# A minibinder against HycI: review of the interface

The starting design was a 79-residue minibinder that laid its β-sheet against the hydrogenase maturation protease HycI from Candidatus Micrarchaeota. All structures and binding effects described here came from computational prediction, not laboratory measurement.

Target sequence: MELKNLLHGNVVILGVGNELRGDDGVGVYIAKKLKGRKVINAGVAPENFVGKIKKMKPERIVIFDALDFGGKPGEVKVVDARKTEGLKISTHSLPLSFFCGLFGKTEIYIVGIQPRNREFGGRIDREVKRSADDLIRGCI

Starting binder: MAKKTFEVDSIPLKGKLILRVFLSNITKEDAKELKKLQEQYAADEFTLNEDNQYLFRFGFKNEEEREEIIEKAKKIVAQ

Predicted complex (target, then binder):
């Protein structure tokens, strides 16, 4: 994983997800823990931050999210959000095509963590949280 | 010919239930009517319009009301 390369340059980081639904909160967990970077805790409504993101004029947007790609819980996948054709990928926080359309040609990547359980009231799974903590350490 | 699209989901936001309606390639008349509809149900009157893509948010209190809003919004853009 070359996370340092994704975060190099003029980059805005978004944490998305629902903290009330177990592993679906993992992107927000990461955003709350990151420091010293342009990080937005977008929660379930990243559309609230479109204006702020545009003012930052990023070269790249990096989204941390729970991403169901058929992997093992805690598995990490980096996806080019504009090249998800034919992949069975679910980001219930916002339709990817809609989000990408808001930002012209800005590069948009998802750093997705495979969830185990997204039930209401659940905690973040141990393996999912460990992967999140590893990602956080990689960002420094 | 750009085809109209219509997608929905729901989120909890600030203690309310919010229906999000994502649309592309709708007419200005469609957007005006959707805004009028939003004013009847709006939780926080959020609207986003960028590059022929629209997002309207509607507050709802139960599943029956959610389906009512979706049905009305679909009728507006069905023209």
């Amino acid at each position: 994983m070359e996370l340092k390369n994704l975060l190099h340059g003029n980059v805005v980081i978004l944490g998305v997800g629902n903290e009330l639904r177990g592993d679906d909160g993992v992107g927000v967990y990461i955003a709350k823990k990151l420091k010293g970077r342009k990080v937005i805790n977008a929660g379930v409504a990243p559309e609230n931050f479109v204006g702020k993101i545009k003012k930052m004029k990023p070269e790249r947007i990096v989204i941390f999210d729970a991403l169901d790609f058929g992997g093992k819980p805690g598995e990490v996948k980096v996806v080019d959000a504009r090249k998800t054709e034919g992949l069975k990928i679910s980001t219930h926080s916002l339709p990817l095509s809609f989000f990408c359309g808001l930002f012209g040609k800005t590069e948009i990547y998802i750093v997705g963590i495979q969830p185990r359980n997204r039930e209401f009231g659940g905690r973040i799974d141990r393996e999912v949280k460990r992967s999140a903590d590893d990602l956080i350490r990689g960002c420094i | 010919m750009a085809k109209k699209t219509f997608e929905v989901d729901s989120i909890p936001l600030k203690g309310k239930l919010i229906l999000r309606v994502f649309l592309s390639n709708i007419t200005k008349e469609d957007a005006k009517e959707l805004k009028k509809l939003q004013e009847q149900y709006a939780a926080d009157e959020f609207t986003l319009n960028e590059d022929n893509q629209y997002l309207f948010r509607f507050g709802f209190k139960n599943e029956e009301e959610r389906e009512e809003i979706i049905e009305k919004a679909k009728k507006i853009v069905a023209q």

On the polar side of the interface, binder R20 and R57 formed salt bridges with target E47, and binder F46 lay against it. On the hydrophobic side, binder F22, L48, E50 and Q53 covered a patch made of target V50, L94, P95, F98 and L102. Binder L55 spanned the two sides.

## Strand 4 and a nearby loop

The first variant, D51F+R57Q, was predicted to bind far worse than the starting design, which remained the baseline. Binder D51 had only grazed target G101 from a loop, whereas R57 had paired with target E47 and hydrogen-bonded to target N48. The variant could not be placed reliably. Loss of the arginine's charge was a plausible cause, though neither mutation was tested alone.

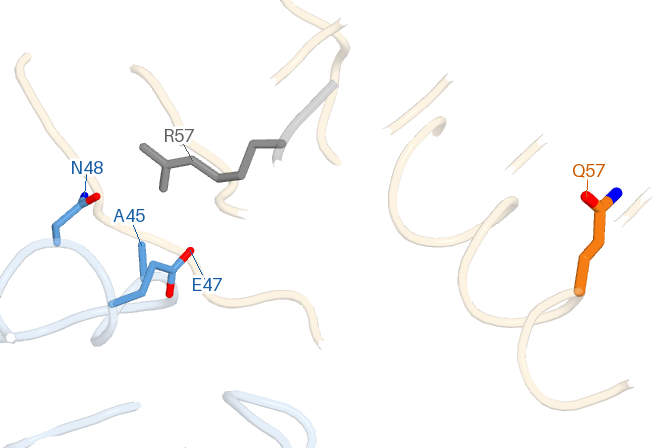
R57Q, overlaid on the earlier pose near target A45, E47 and N48, with the old side chain gray, the new one orange and target residues blue. Throughout, dashed lines are the polar contacts of just the one model drawn; only those that persist from model to model count as bonds in the text.

Predicted affinity after L55Q fell far below the baseline. The leucine had rested against target E47 and F98, and with glutamine no dependable binding mode emerged. A polar amide was probably a poor substitute for hydrocarbon beside the aromatic ring.

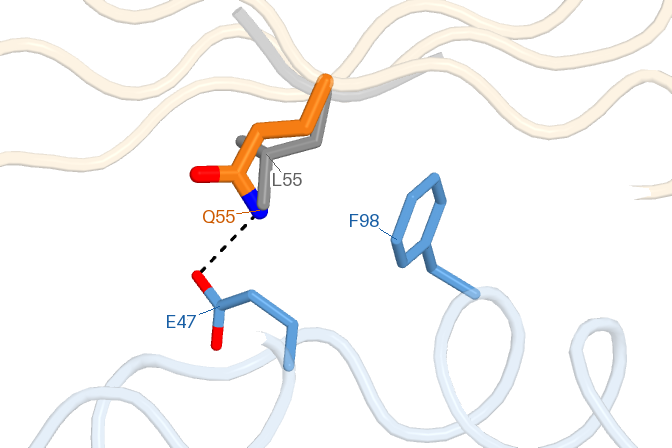
L55Q beside target E47 and F98.

Making Y54L would probably leave binding about the same. Both side chains only brushed target F98, suggesting a peripheral position. Binder Q53 gained packing against target L102 without evident benefit, and the mutation was not kept.

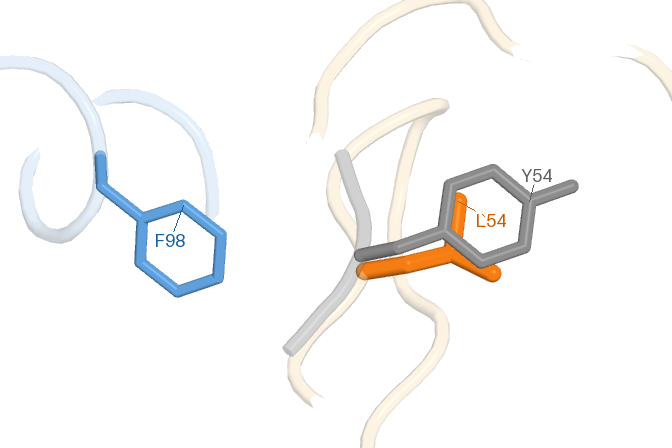
Y54L near target F98.

## Strand 3 and the target helices

With E50V, the binder was expected to bind more tightly. The glutamate had lain against target L102; valine preserved that contact and also met target K54. A small nonpolar group may have suited the leucine and the lysine's hydrocarbon stem better than a carboxylate did. This variant became the baseline.

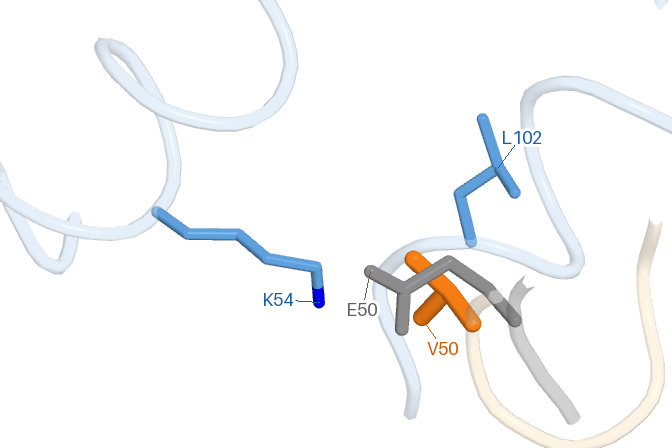
E50V with target K54 and L102.

## The sheet facing target E47 and F98

For R20T+F46Y, the prediction was much weaker binding. Binder R20 had reached from strand 2 to target E47 and the backbone of target V44, while binder F46 had lain against target E47 and N48. No convincing complex resulted. Threonine, short and neutral, could hardly replace the arginine, but the tyrosine may also have contributed.

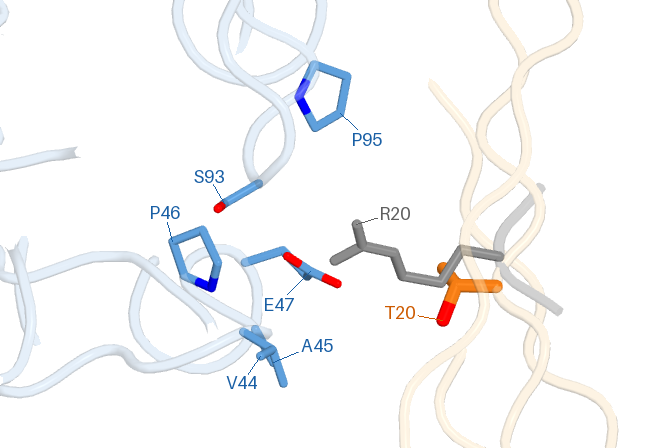
R20T among target V44, A45, P46, E47, S93 and P95.

Modelled affinity following L48E+Q53S+Y54L dropped steeply, and the binder's placement became uncertain. Binder L48 had contacted target V50, F98 and L102, and binder Q53 had met target F98 and G101. Since Y54L alone had been neutral, suspicion fell on the charge introduced into a hydrophobic patch and on serine's shorter reach.

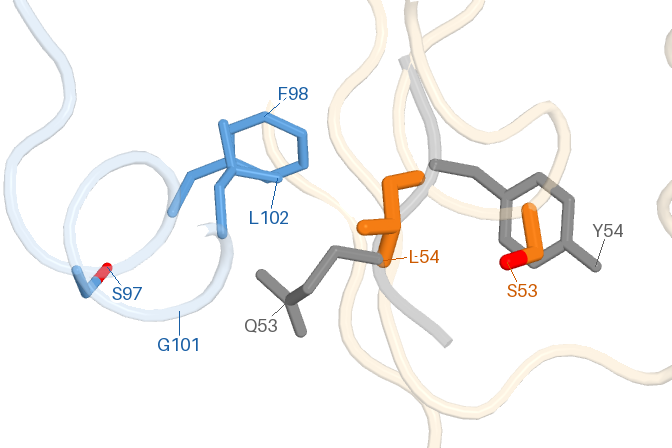
Q53S and Y54L, overlaid on the earlier pose, with target S97, F98, G101 and L102.

Introducing E7S+Y54H would probably have little effect on binding. Serine gave up binder E7's glancing contact with target P95, and histidine skimmed target F98 as the tyrosine had. Neither position appeared to contribute much, and the baseline stayed unchanged.

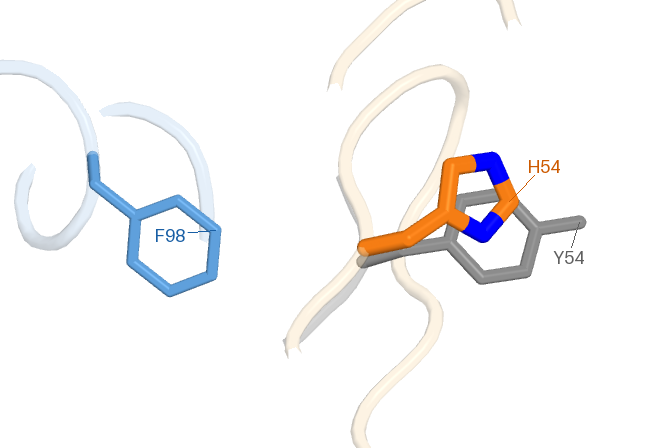
Y54H near target F98.

With L23K+L55Y+R57A, the binder was expected to bind far less tightly. Binder L23 had scarcely reached target F98, but L55 and R57 had both engaged target E47. No trustworthy pose remained to inspect. The missing salt bridge, crowding by tyrosine and the new lysine charge were all possible causes.

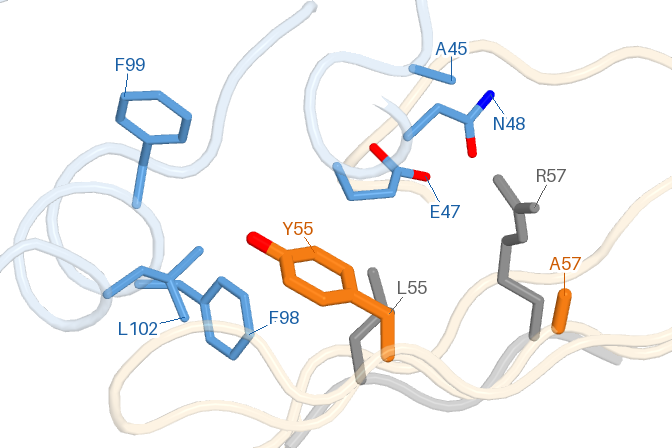
L55Y and R57A, overlaid on the earlier pose, with target A45, E47, N48, F98, F99 and L102.

The computed consequence of E7L+F46Y+R57Q was a large loss of binding. Binder E7 had been marginal, whereas F46 and R57 had both contacted target E47 and N48. Like the other variants lacking R57, this one had no reliable placement, which implicated the salt bridge without isolating it.

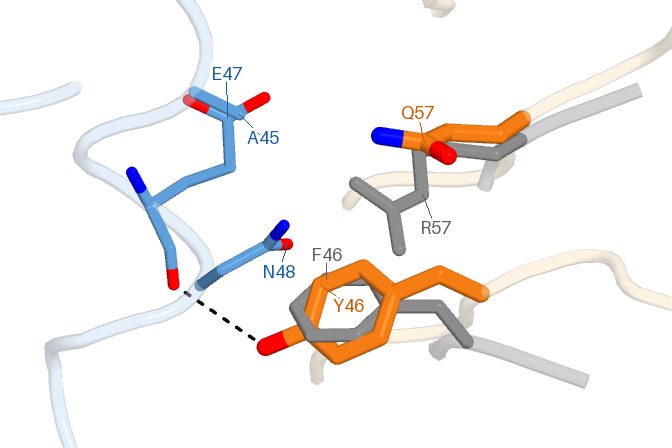
F46Y and R57Q with target A45, E47 and N48.

Predicted affinity after L13F+R20I decreased sharply. Binder L13 had lightly touched target V44 and A45, and the variant's position on the target was unresolved. Isoleucine could supply neither the salt bridge nor the side-chain hydrogen bonding of binder R20, a likely explanation, although the bulkier phenylalanine could have shared the blame.

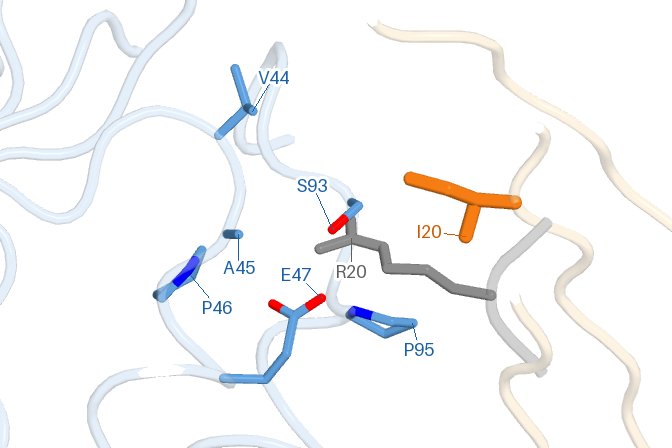
R20I among target V44, A45, P46, E47, S93 and P95.

## Around the target's F98 helix

Making M1G+E29K+Q53Y would probably improve binding. Binder positions 1 and 29, at the N-terminus and in helix 1, had no persistent target contact before or after. At binder position 53, tyrosine retained the packing against target F98 and G101 and extended it to L102. Broader coverage by the ring was the likeliest explanation, though untested alone. All three mutations entered the baseline.

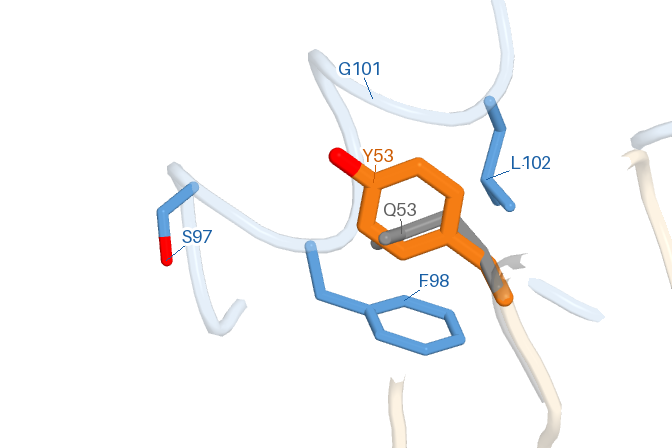
Q53Y with target S97, F98, G101 and L102.

With K3P+S24V, the binder was expected to hold the target more tightly. Binder position 3 stayed out of steady contact, but on strand 2 valine packed against target F98, where serine had made no lasting contact. Added hydrophobic surface may have helped, though an effect of proline on the loop could not be excluded. Both mutations were carried forward.

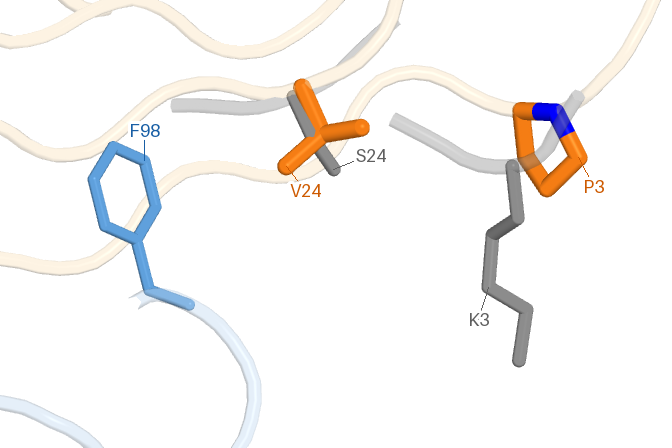
S24V and K3P, shown with target F98.

## Packing across the middle of the interface

For L23V+F46Q+L48M, binding was predicted to be far worse. Binder position 23 still only grazed target F98. Glutamine lost the phenylalanine's packing against target E47 and barely reached N48, while methionine kept target L102 but traded target V50 for F98. Binder L13, F22 and L55 also lost packing against target A45, L94 and F98, respectively, suggesting a broadly disturbed fit that could not be assigned to one mutation.

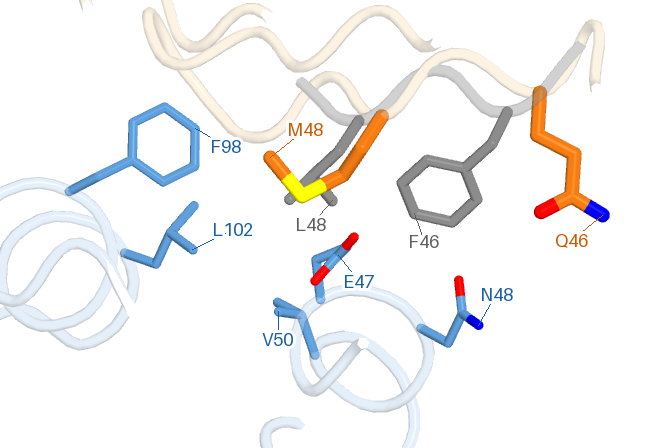
L48M and F46Q with target E47, N48, V50, F98 and L102.

Computed affinity following L17P+L55I decreased relative to the baseline. Binder position 17 had no steady target contact either way, and isoleucine still met target E47 and F98. Although binder R57 gained packing against target E47, binder L13, F46 and L48 lost theirs against target A45, N48 and L102, respectively. The β-branched isoleucine may have shifted the fit, or proline may have strained strand 2.

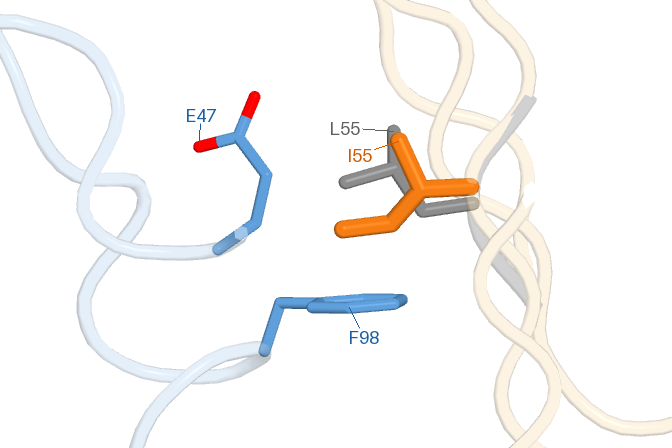
L55I beside target E47 and F98.

Introducing E7L+L55I would probably compromise binding severely. The new leucine packed against target P95, and isoleucine kept target E47 and F98. Again binder R57 gained packing against target E47, while binder L13 and F46 lost theirs against target A45 and N48. The repetition pointed to L55I, but the contacts did not explain the larger drop.

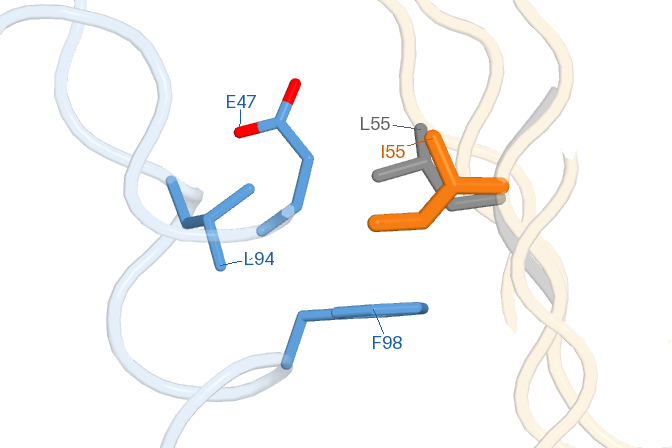
L55I with target E47, L94 and F98.

With F22I+V24D, the binder was expected to bind much less tightly. Isoleucine kept target P95 and F98 but lost L94, and aspartate gave up valine's contact with target F98. Binder L48 gained target F98, while binder V50 and Y53 lost target K54 and L102, respectively. A smaller side chain and a new charge probably suited this nonpolar surface poorly.

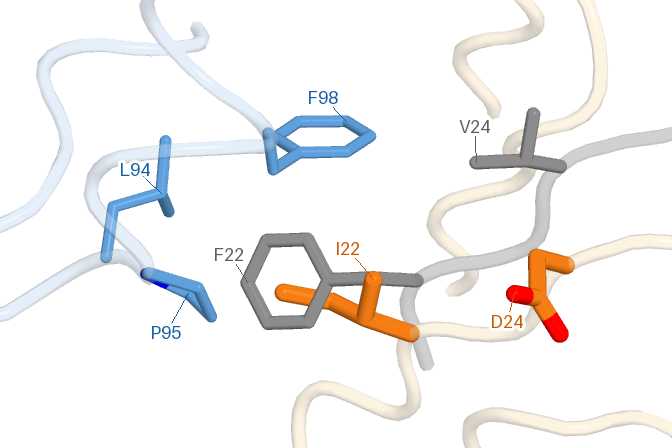
F22I and V24D with target L94, P95 and F98.

## The whole interface

The best design carried M1G+K3P+S24V+E29K+E50V+Q53Y. It was predicted to bind far better than the starting design, with a confidently modelled interface.

Final binder: GAPKTFEVDSIPLKGKLILRVFLVNITKKDAKELKKLQEQYAADEFTLNVDNYYLFRFGFKNEEEREEIIEKAKKIVAQ

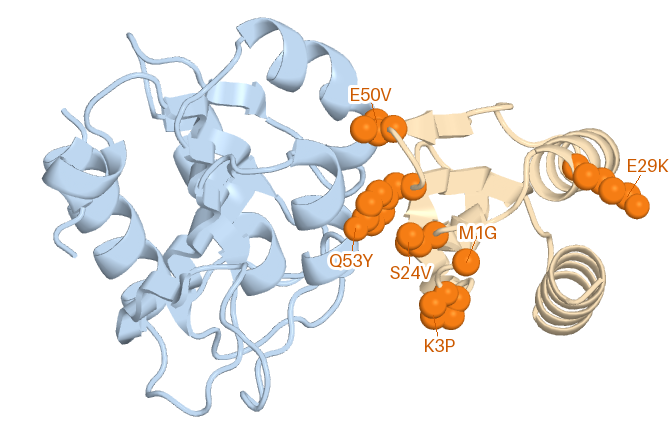
The final complex, with the target pale blue, the binder pale orange and side chains that differ from the start as orange spheres.

On the polar side, the predictions favored arginines at binder positions 20 and 57. Both formed salt bridges with target E47, with R20 also hydrogen-bonding to the backbone of target V44 and S93, and R57 to target N48. Every variant replacing either fared far worse, though always alongside other mutations. Binder F46 and L13 added nonpolar packing nearby, and leucine was the preferred residue at binder position 55, between target E47 and F98.

On the hydrophobic side, the predictions favored aromatic rings at binder positions 22 and 53, leucine at 48 and valines at 24 and 50, together surrounding target F98 and L102. Among the gains, only E50V was isolated. Binder position 54 tolerated change without benefit. The results argued against glutamine at binder position 55 and, on the weaker evidence of combined mutations, against isoleucine or tyrosine there, acidic residues at 24 or 48, and replacing F22, F46 or either interface arginine.